User: What chemical problem does this site on Rhodococcus cytidine deaminase pose for a nanobody?

Expert: It mixes hydrophobic side chains with glutamates and arginines across helices, strands and loops. A binder has to cover the greasy parts while leaving the charges paired or exposed to water. The structures and outcomes here are computed, not measured, and may be mistaken.

User: Here are the sequences, numbered sequentially rather than by an antibody scheme.

Target: MTRPSVAPCRELRAGATSEAGMVNDEDRNRVAGGDATRHPEFELARWAAENMPPEERARATVFTSGEHCPMCSAAHGWVGLGRIVYVSSAAQTAQWLAELGVPPAPVRPIPVQDIAPDVEVEGPIPELEEAIHALHRQFHAGA

Starting nanobody: EVQLVESGGGLVQAGGSLRLSCVASGITFSDFIRAWYRQPPGNERDWVATILGDEEVYADSVKGRFTVSRDNAKNTLYLQMNSLEPEDTATYYCWDLHGMIWGQGTLVTVSS

This is the structural model for those sequences.
Amino acid sequence: MTRPSVAPCRELRAGATSEAGMVNDEDRNRVAGGDATRHPEFELARWAAENMPPEERARATVFTSGEHCPMCSAAHGWVGLGRIVYVSSAAQTAQWLAELGVPPAPVRPIPVQDIAPDVEVEGPIPELEEAIHALHRQFHAGA
Amino acid sequence: EVQLVESGGGLVQAGGSLRLSCVASGITFSDFIRAWYRQPPGNERDWVATILGDEEVYADSVKGRFTVSRDNAKNTLYLQMNSLEPEDTATYYCWDLHGMIWGQGTLVTVSS
Repeated sequence: MTRPSVAPCRELRAGATSEAGMVNDEDRNRVAGGDATRHPEFELARWAAENMPPEERARATVFTSGEHCPMCSAAHGWVGLGRIVYVSSAAQTAQWLAELGVPPAPVRPIPVQDIAPDVEVEGPIPELEEAIHALHRQFHAGA
Repeated sequence: EVQLVESGGGLVQAGGSLRLSCVASGITFSDFIRAWYRQPPGNERDWVATILGDEEVYADSVKGRFTVSRDNAKNTLYLQMNSLEPEDTATYYCWDLHGMIWGQGTLVTVSS
């Protein structure tokens, strides 16, 4: 059965700012719809490749709740998107999900820069870590 | 360049209600990520509530009494505080992810 679309930890928006304005920051985690690749960060990279000139992509900053998984990191790098700001690291997210009894993902929680070394990153963001951690608990309590 | 201004604080009796606002200026952001914190006198800042995408998340101490909401057209985050208790006395701060900045705070005092 499809989970509600409001599932919290992968439902945080990813957005980019550019001279052209906000890139599609309404992308949510759409994994519950049956396509496990529909991560917000991946959707954003796909959209940018189709809708933004390369120089605009390079100047964009991507804001996301959780550090990109390896798929999303690679897409971000190939597309030439700029700086990433993430709240929780891939390692933090993996640890929090393990504590909640969530089975490990089929991919390793590899830092963005181990996949796309030239991408500037900023994170974790301590001011929102408690909020994101609580969202993971909230989402997985309903699982 | 980005600034946050909290308002709506004041003195209220226990059991009362207040509504706080946090207005951002210097950017127009159709969808934003902001959090409410509070700092009780002589204590550290504690996280209170956040709205992320379509999800609201709260600290356990305020669940069921506080509601966070937003108005994107006014670039404003709200905190509706009901059933206030003396331990809710604090300076309430807003924090914004895009600007990575704090507001100046608004004082809430809950008397017995």

Each step mutates the parent sequence, the best nanobody so far. What do L52P and L97Y do?

Expert: They bring a large predicted loss, with no reliable pose. The binder's Leu52 in CDR2 lies against target Ile132 and Leu135, and its Leu97 in CDR3 against target Phe63, Ile125 and Leu128. Proline may distort the backbone, or tyrosine may be too bulky.

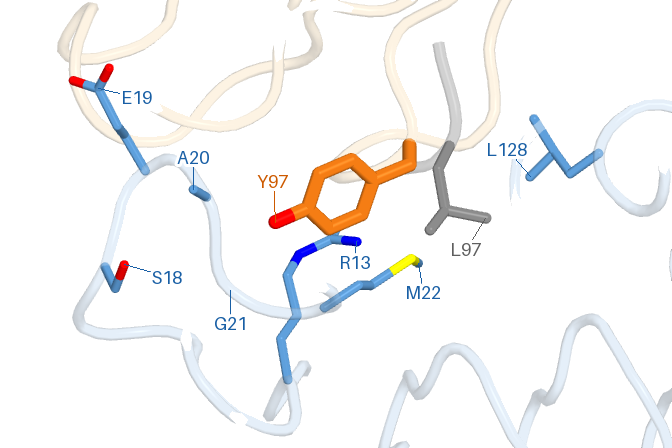
L97Y near target Arg13, Met22 and Leu128, with the old side chain gray, the new one orange and the target blue. Throughout, dashed lines are the polar contacts of just the one model drawn; a bond that most other predictions lack is treated as absent in the text.

User: What about E55N in CDR2?

Expert: This is expected to be a stronger binder, and it becomes the parent sequence. Like the glutamate, Asn55 rests on target Leu135, and a neutral amide plausibly suits that hydrophobic neighbor better. The pose shifts, adding contacts from binder Leu52 to target Ala131 and binder Met100 to target Val85.

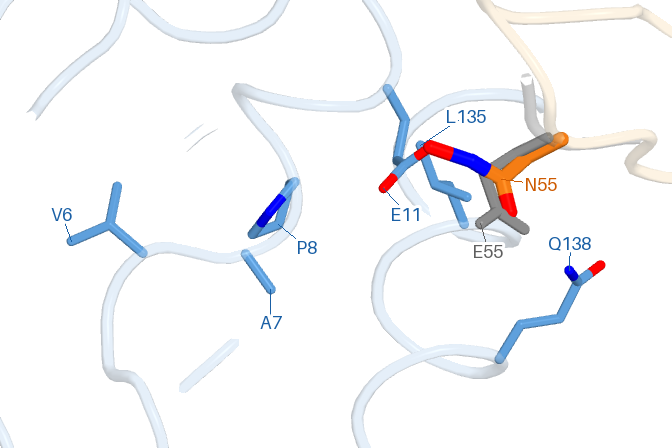
E55N near target Leu135 and Gln138.

User: And T50Y with H98F?

Expert: The modelled interaction gets much weaker, and its geometry becomes uncertain. In the parent, CDR2's Thr50 meets target Ala131 and CDR3's His98 meets target Phe63. Tyrosine may crowd the helix bearing Ala131, though either mutation could be responsible.

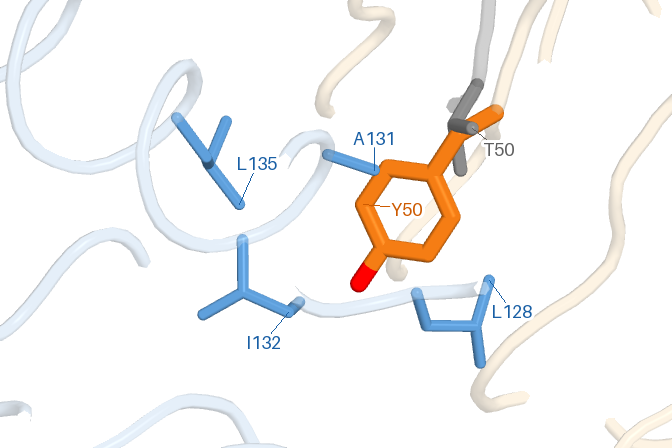
T50Y near target Leu128, Ala131 and Ile132.

User: How do F29K, L52R and L97N fare?

Expert: They are predicted to be very harmful, leaving no dependable pose. CDR1's Phe29 touches target Thr17, while binder Leu52 and Leu97 cover hydrophobic patches around target Ile132 and Phe63. Charged or polar replacements would be costly to bury there.

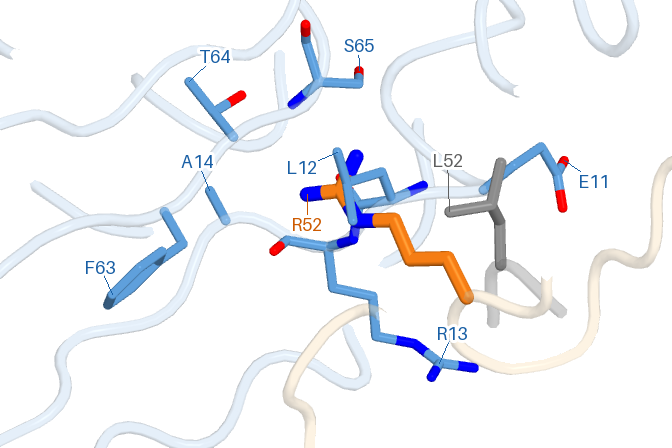
L52R overlaid on the parent's pose, near target Leu12, Arg13 and Phe63.

User: What happens with I33G and G53M?

Expert: The pair is expected to enhance affinity and is carried forward. In CDR1, Gly33 gives up most of isoleucine's contact with target Leu128. In CDR2, Met53 lies along target Arg13, which glycine only grazed.

The pose moves, and binder Phe32 settles against target Phe63, Thr64 and Val87. That may outweigh binder Leu52 leaving target Ala131 and Leu135, and binder Glu56 losing its backbone hydrogen bond to target Gln138. Neither mutation can be credited alone.

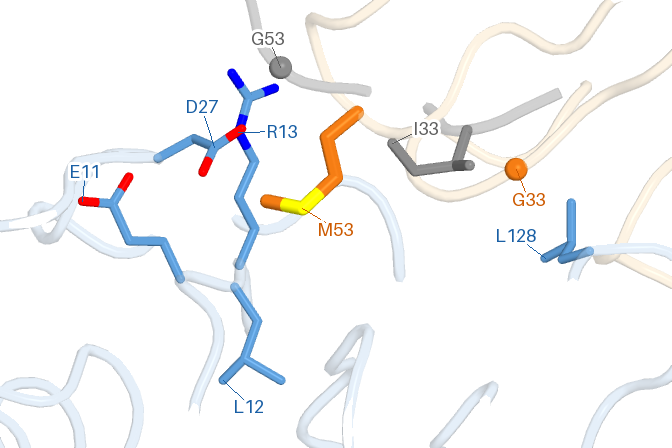
G53M and I33G near target Arg13 and Leu128.

User: What about D31E, G33P and D54S?

Expert: They are predicted to be harmless but no better, so the parent stays. Binder Pro33 regains contact with target Leu128, while Glu31 loses aspartate's faint touch on target Arg13 and Ser54 loses the salt bridge to it. As the pose shifts, binder Phe32 and Met53 also shed contacts. The contacts don't explain why this costs so little.

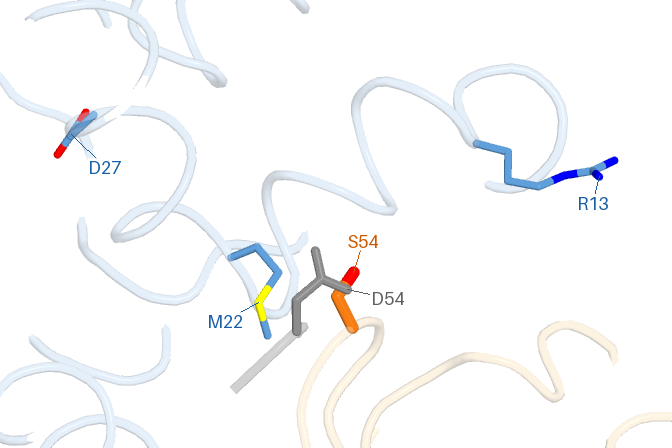
D54S near target Arg13 and Asp27.

User: And D54H with V57T in CDR2?

Expert: This is expected to be a much weaker binder. The pose shifts, binder His54 lacks the salt bridge to target Arg13, and binder Met53 leaves that arginine too. Binder Thr57 keeps target Leu135 but loses Ala131. Since the previous step tolerates both Arg13 losses, suspicion falls on histidine itself or on threonine's hydroxyl facing a hydrophobic helix.

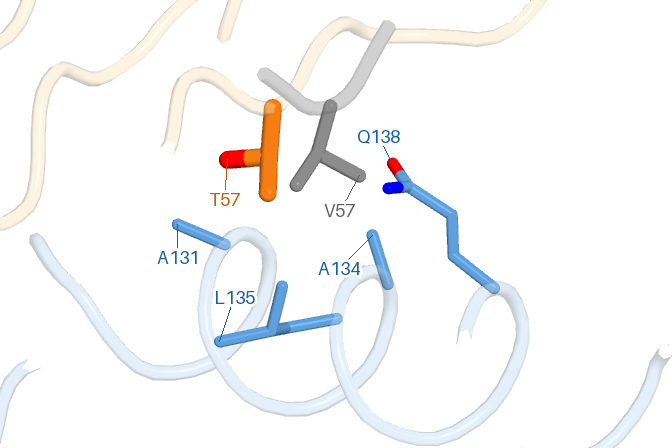
V57T near target Ala131, Ala134 and Leu135.

User: What do G33L and L97Q do?

Expert: They are expected to reduce affinity sharply, and no trustworthy pose emerges. Glutamine puts a polar amide where binder Leu97 covers target Phe63 and Ile125. Leucine at binder position 33 might also crowd target Leu128, which glycine just brushes.

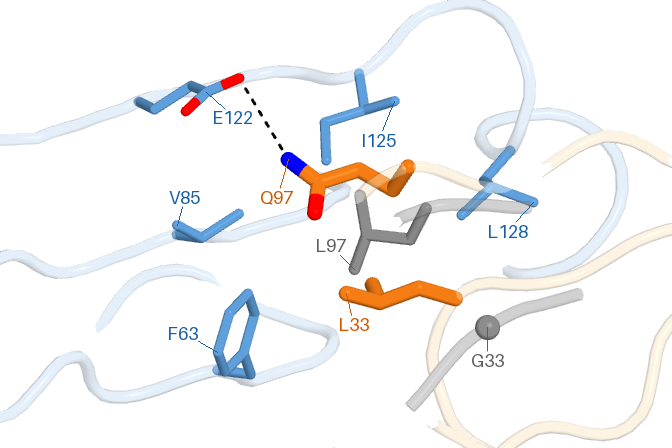
L97Q and G33L near target Phe63, Ile125 and Leu128.

User: How about S30T and W95L?

Expert: The result is a large predicted loss, with the binder's placement unresolved. CDR1's Ser30 has no lasting target contact, whereas CDR3's Trp95 spans target Ile125, Glu127 and Leu128. Losing that broad ring is the likelier cause.

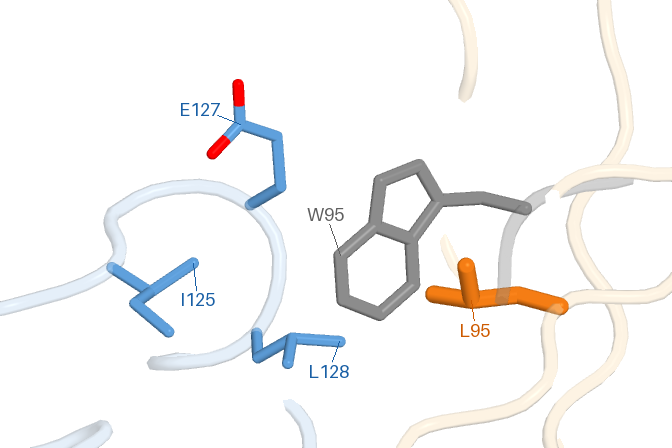
W95L near target Ile125, Glu127 and Leu128.

User: What about L52I, M53F and N55D?

Expert: The modelled interaction is about as strong, and the parent is retained. Binder Ile52 keeps target Ile132, Phe53 trades target Arg13 for Phe63, and Asp55 leaves target Leu135. In the shifted pose, binder Phe32 loses target Thr64 and Val87, and binder Asp54 loses its salt bridge. The new aromatic contact may compensate.

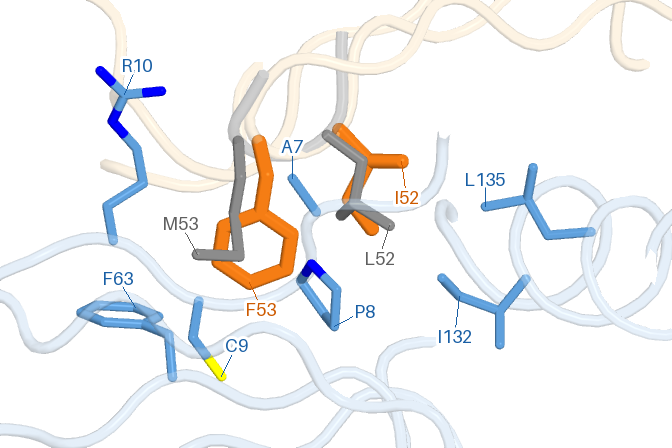
M53F and L52I near target Phe63, Ile132 and Leu135.

User: And F32M with H98K?

Expert: Predicted affinity is essentially unchanged, so neither is kept. Binder Met32 holds target Phe63 and Thr64 while exchanging Val87 for Arg13. Binder Lys98 forms a salt bridge with target Glu11, where histidine had no steady partner, and binder Leu52 regains target Leu135. Exposed ion pairs often add little, because water already satisfies both charges.

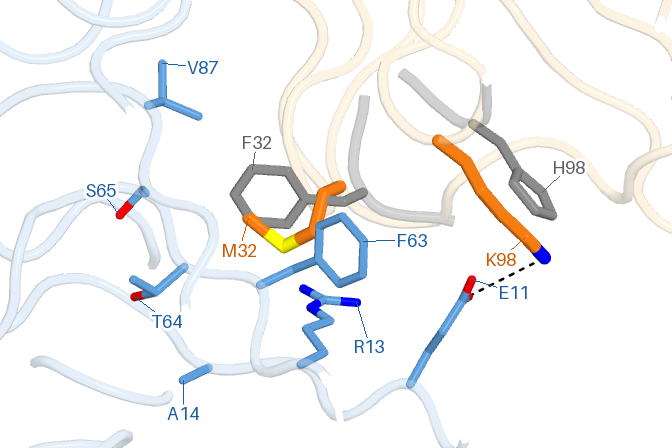
F32M and H98K near target Glu11, Arg13, Phe63 and Val87.

User: What does L52I do alone?

Expert: It is predicted to be neutral and is not adopted. Isoleucine keeps target Ile132 and adds Leu128, while binder Phe32 replaces Met53 against target Arg13. Either aliphatic shape seems to fit.

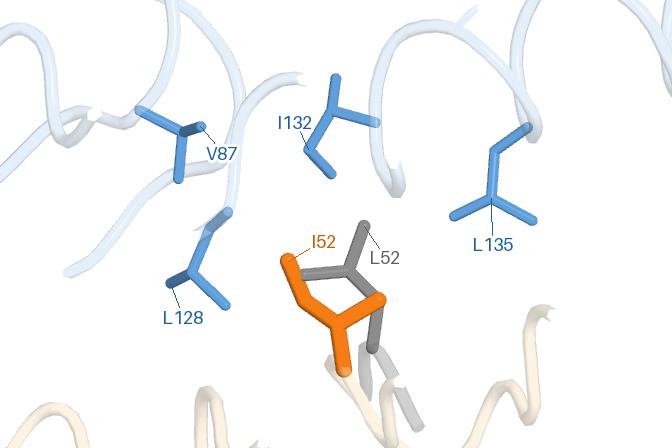
L52I near target Leu128 and Ile132.

User: How do T50V and H98L fare?

Expert: They are expected to reduce affinity. Binder Val50 adds target Leu128 to threonine's Ala131 contact, and binder Leu98 only skims target Phe63. Framework Trp47 gains a hydrogen bond to target Glu130, but binder Asp46 also approaches that glutamate. Repulsion between the acids may outweigh the added contacts.

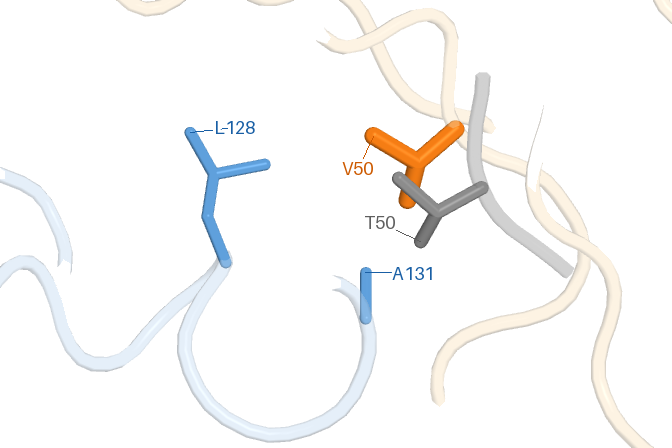
T50V near target Leu128 and Ala131.

User: What about M53L and M100K?

Expert: There is no clear predicted gain or loss, so the parent stands. Binder Leu53 stays on target Arg13, which gains a contact from binder Asp31 but loses the Asp54 salt bridge. In CDR3, Lys100 turns methionine's contact with target Glu122 into a salt bridge, though repulsion from nearby target Arg83 may offset it.

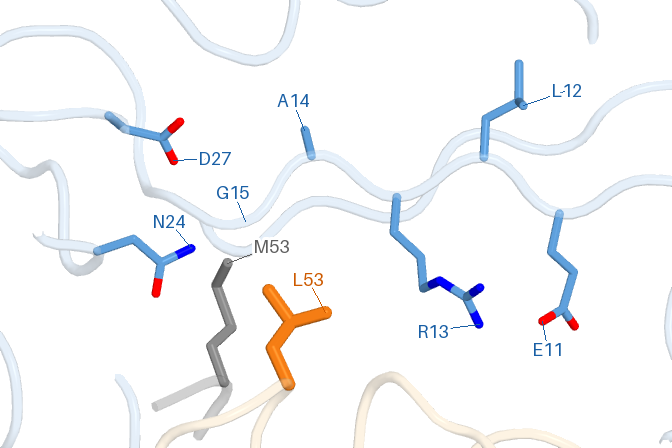
M53L near target Leu12, Arg13 and Ala14.

User: And L97R with H98N?

Expert: The modelled interaction gets far weaker, without a credible pose. Binder His98 has no steady contact to lose, so the likelier problem is a charge replacing binder Leu97 against target Phe63 and Ile125.

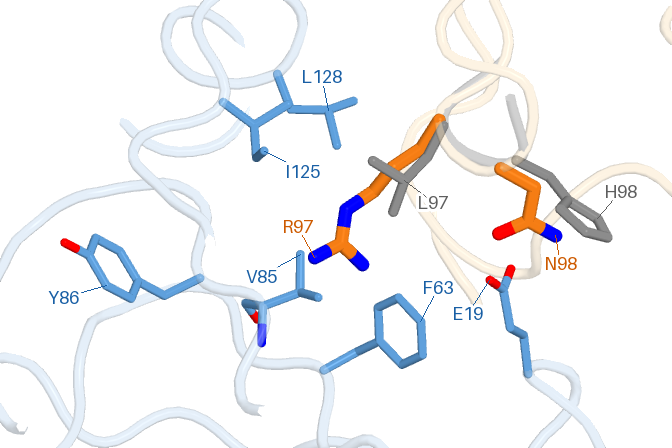
L97R and H98N overlaid on the parent's pose, near target Phe63, Val85 and Ile125.

User: What happens with R34T, E56L and M100R?

Expert: These give a predicted gain and are kept. Binder position 34 still just grazes target Leu128, and 56 still has no steady contact. Binder Arg100 makes the salt bridge to target Glu122 that methionine cannot, again near target Arg83. At target Arg13, binder Phe32 gains a contact and Asp54 loses its bridge. Lysine at 100 makes the same pairing with no overall gain, so the benefit could come from arginine's shape or from the other mutations.

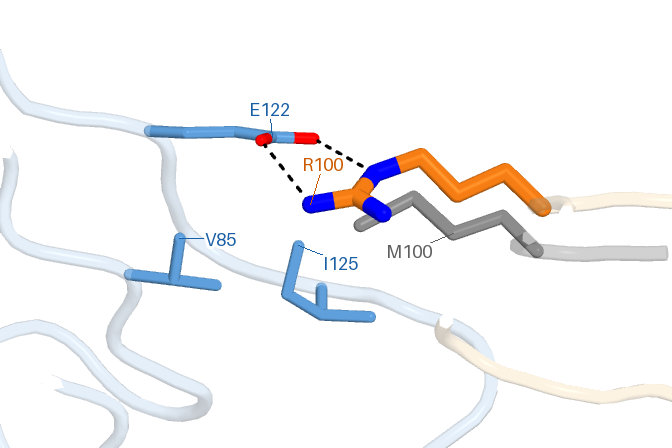
M100R near target Val85, Glu122 and Ile125.

User: Which design is best overall?

Expert: The one carrying I33G, R34T, G53M, E55N, E56L and M100R. It is expected to be a much stronger binder than the start, and its interface is modelled with confidence.

Final nanobody: EVQLVESGGGLVQAGGSLRLSCVASGITFSDFGTAWYRQPPGNERDWVATILMDNLVYADSVKGRFTVSRDNAKNTLYLQMNSLEPEDTATYYCWDLHGRIWGQGTLVTVSS

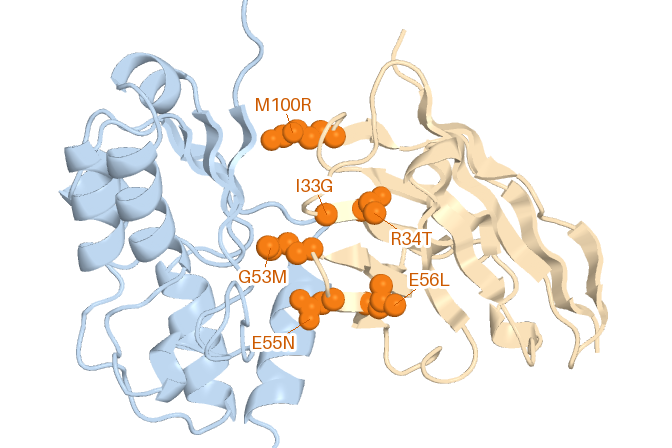
The whole final complex, with the target pale blue, the binder pale orange and side chains that differ from the start as orange spheres.

User: So what does this target want from a binder?

Expert: The predictions favor hydrophobic cover for target Phe63, Ile125 and Leu128, supplied by binder Trp95, Leu97 and a phenylalanine or methionine at 32. Along the target helix from Glu130 to Leu135, they favor binder Trp47, a small Thr50, leucine or isoleucine at 52, Val57 and a neutral Asn55. Framework Tyr37 and Trp102 flank target Glu127, with the tyrosine hydrogen-bonding to its backbone.

At the charged rim, methionine or leucine at binder position 53 suits target Arg13, and arginine at 100 pairs with target Glu122, although salt bridges are no sure route to a predicted gain. The predictions argue against polar, charged or bulky aromatic replacements for Leu97, a smaller residue at 95, tyrosine at 50, and proline or arginine at 52. Each of those appears only alongside other mutations, so the individual blame remains an inference.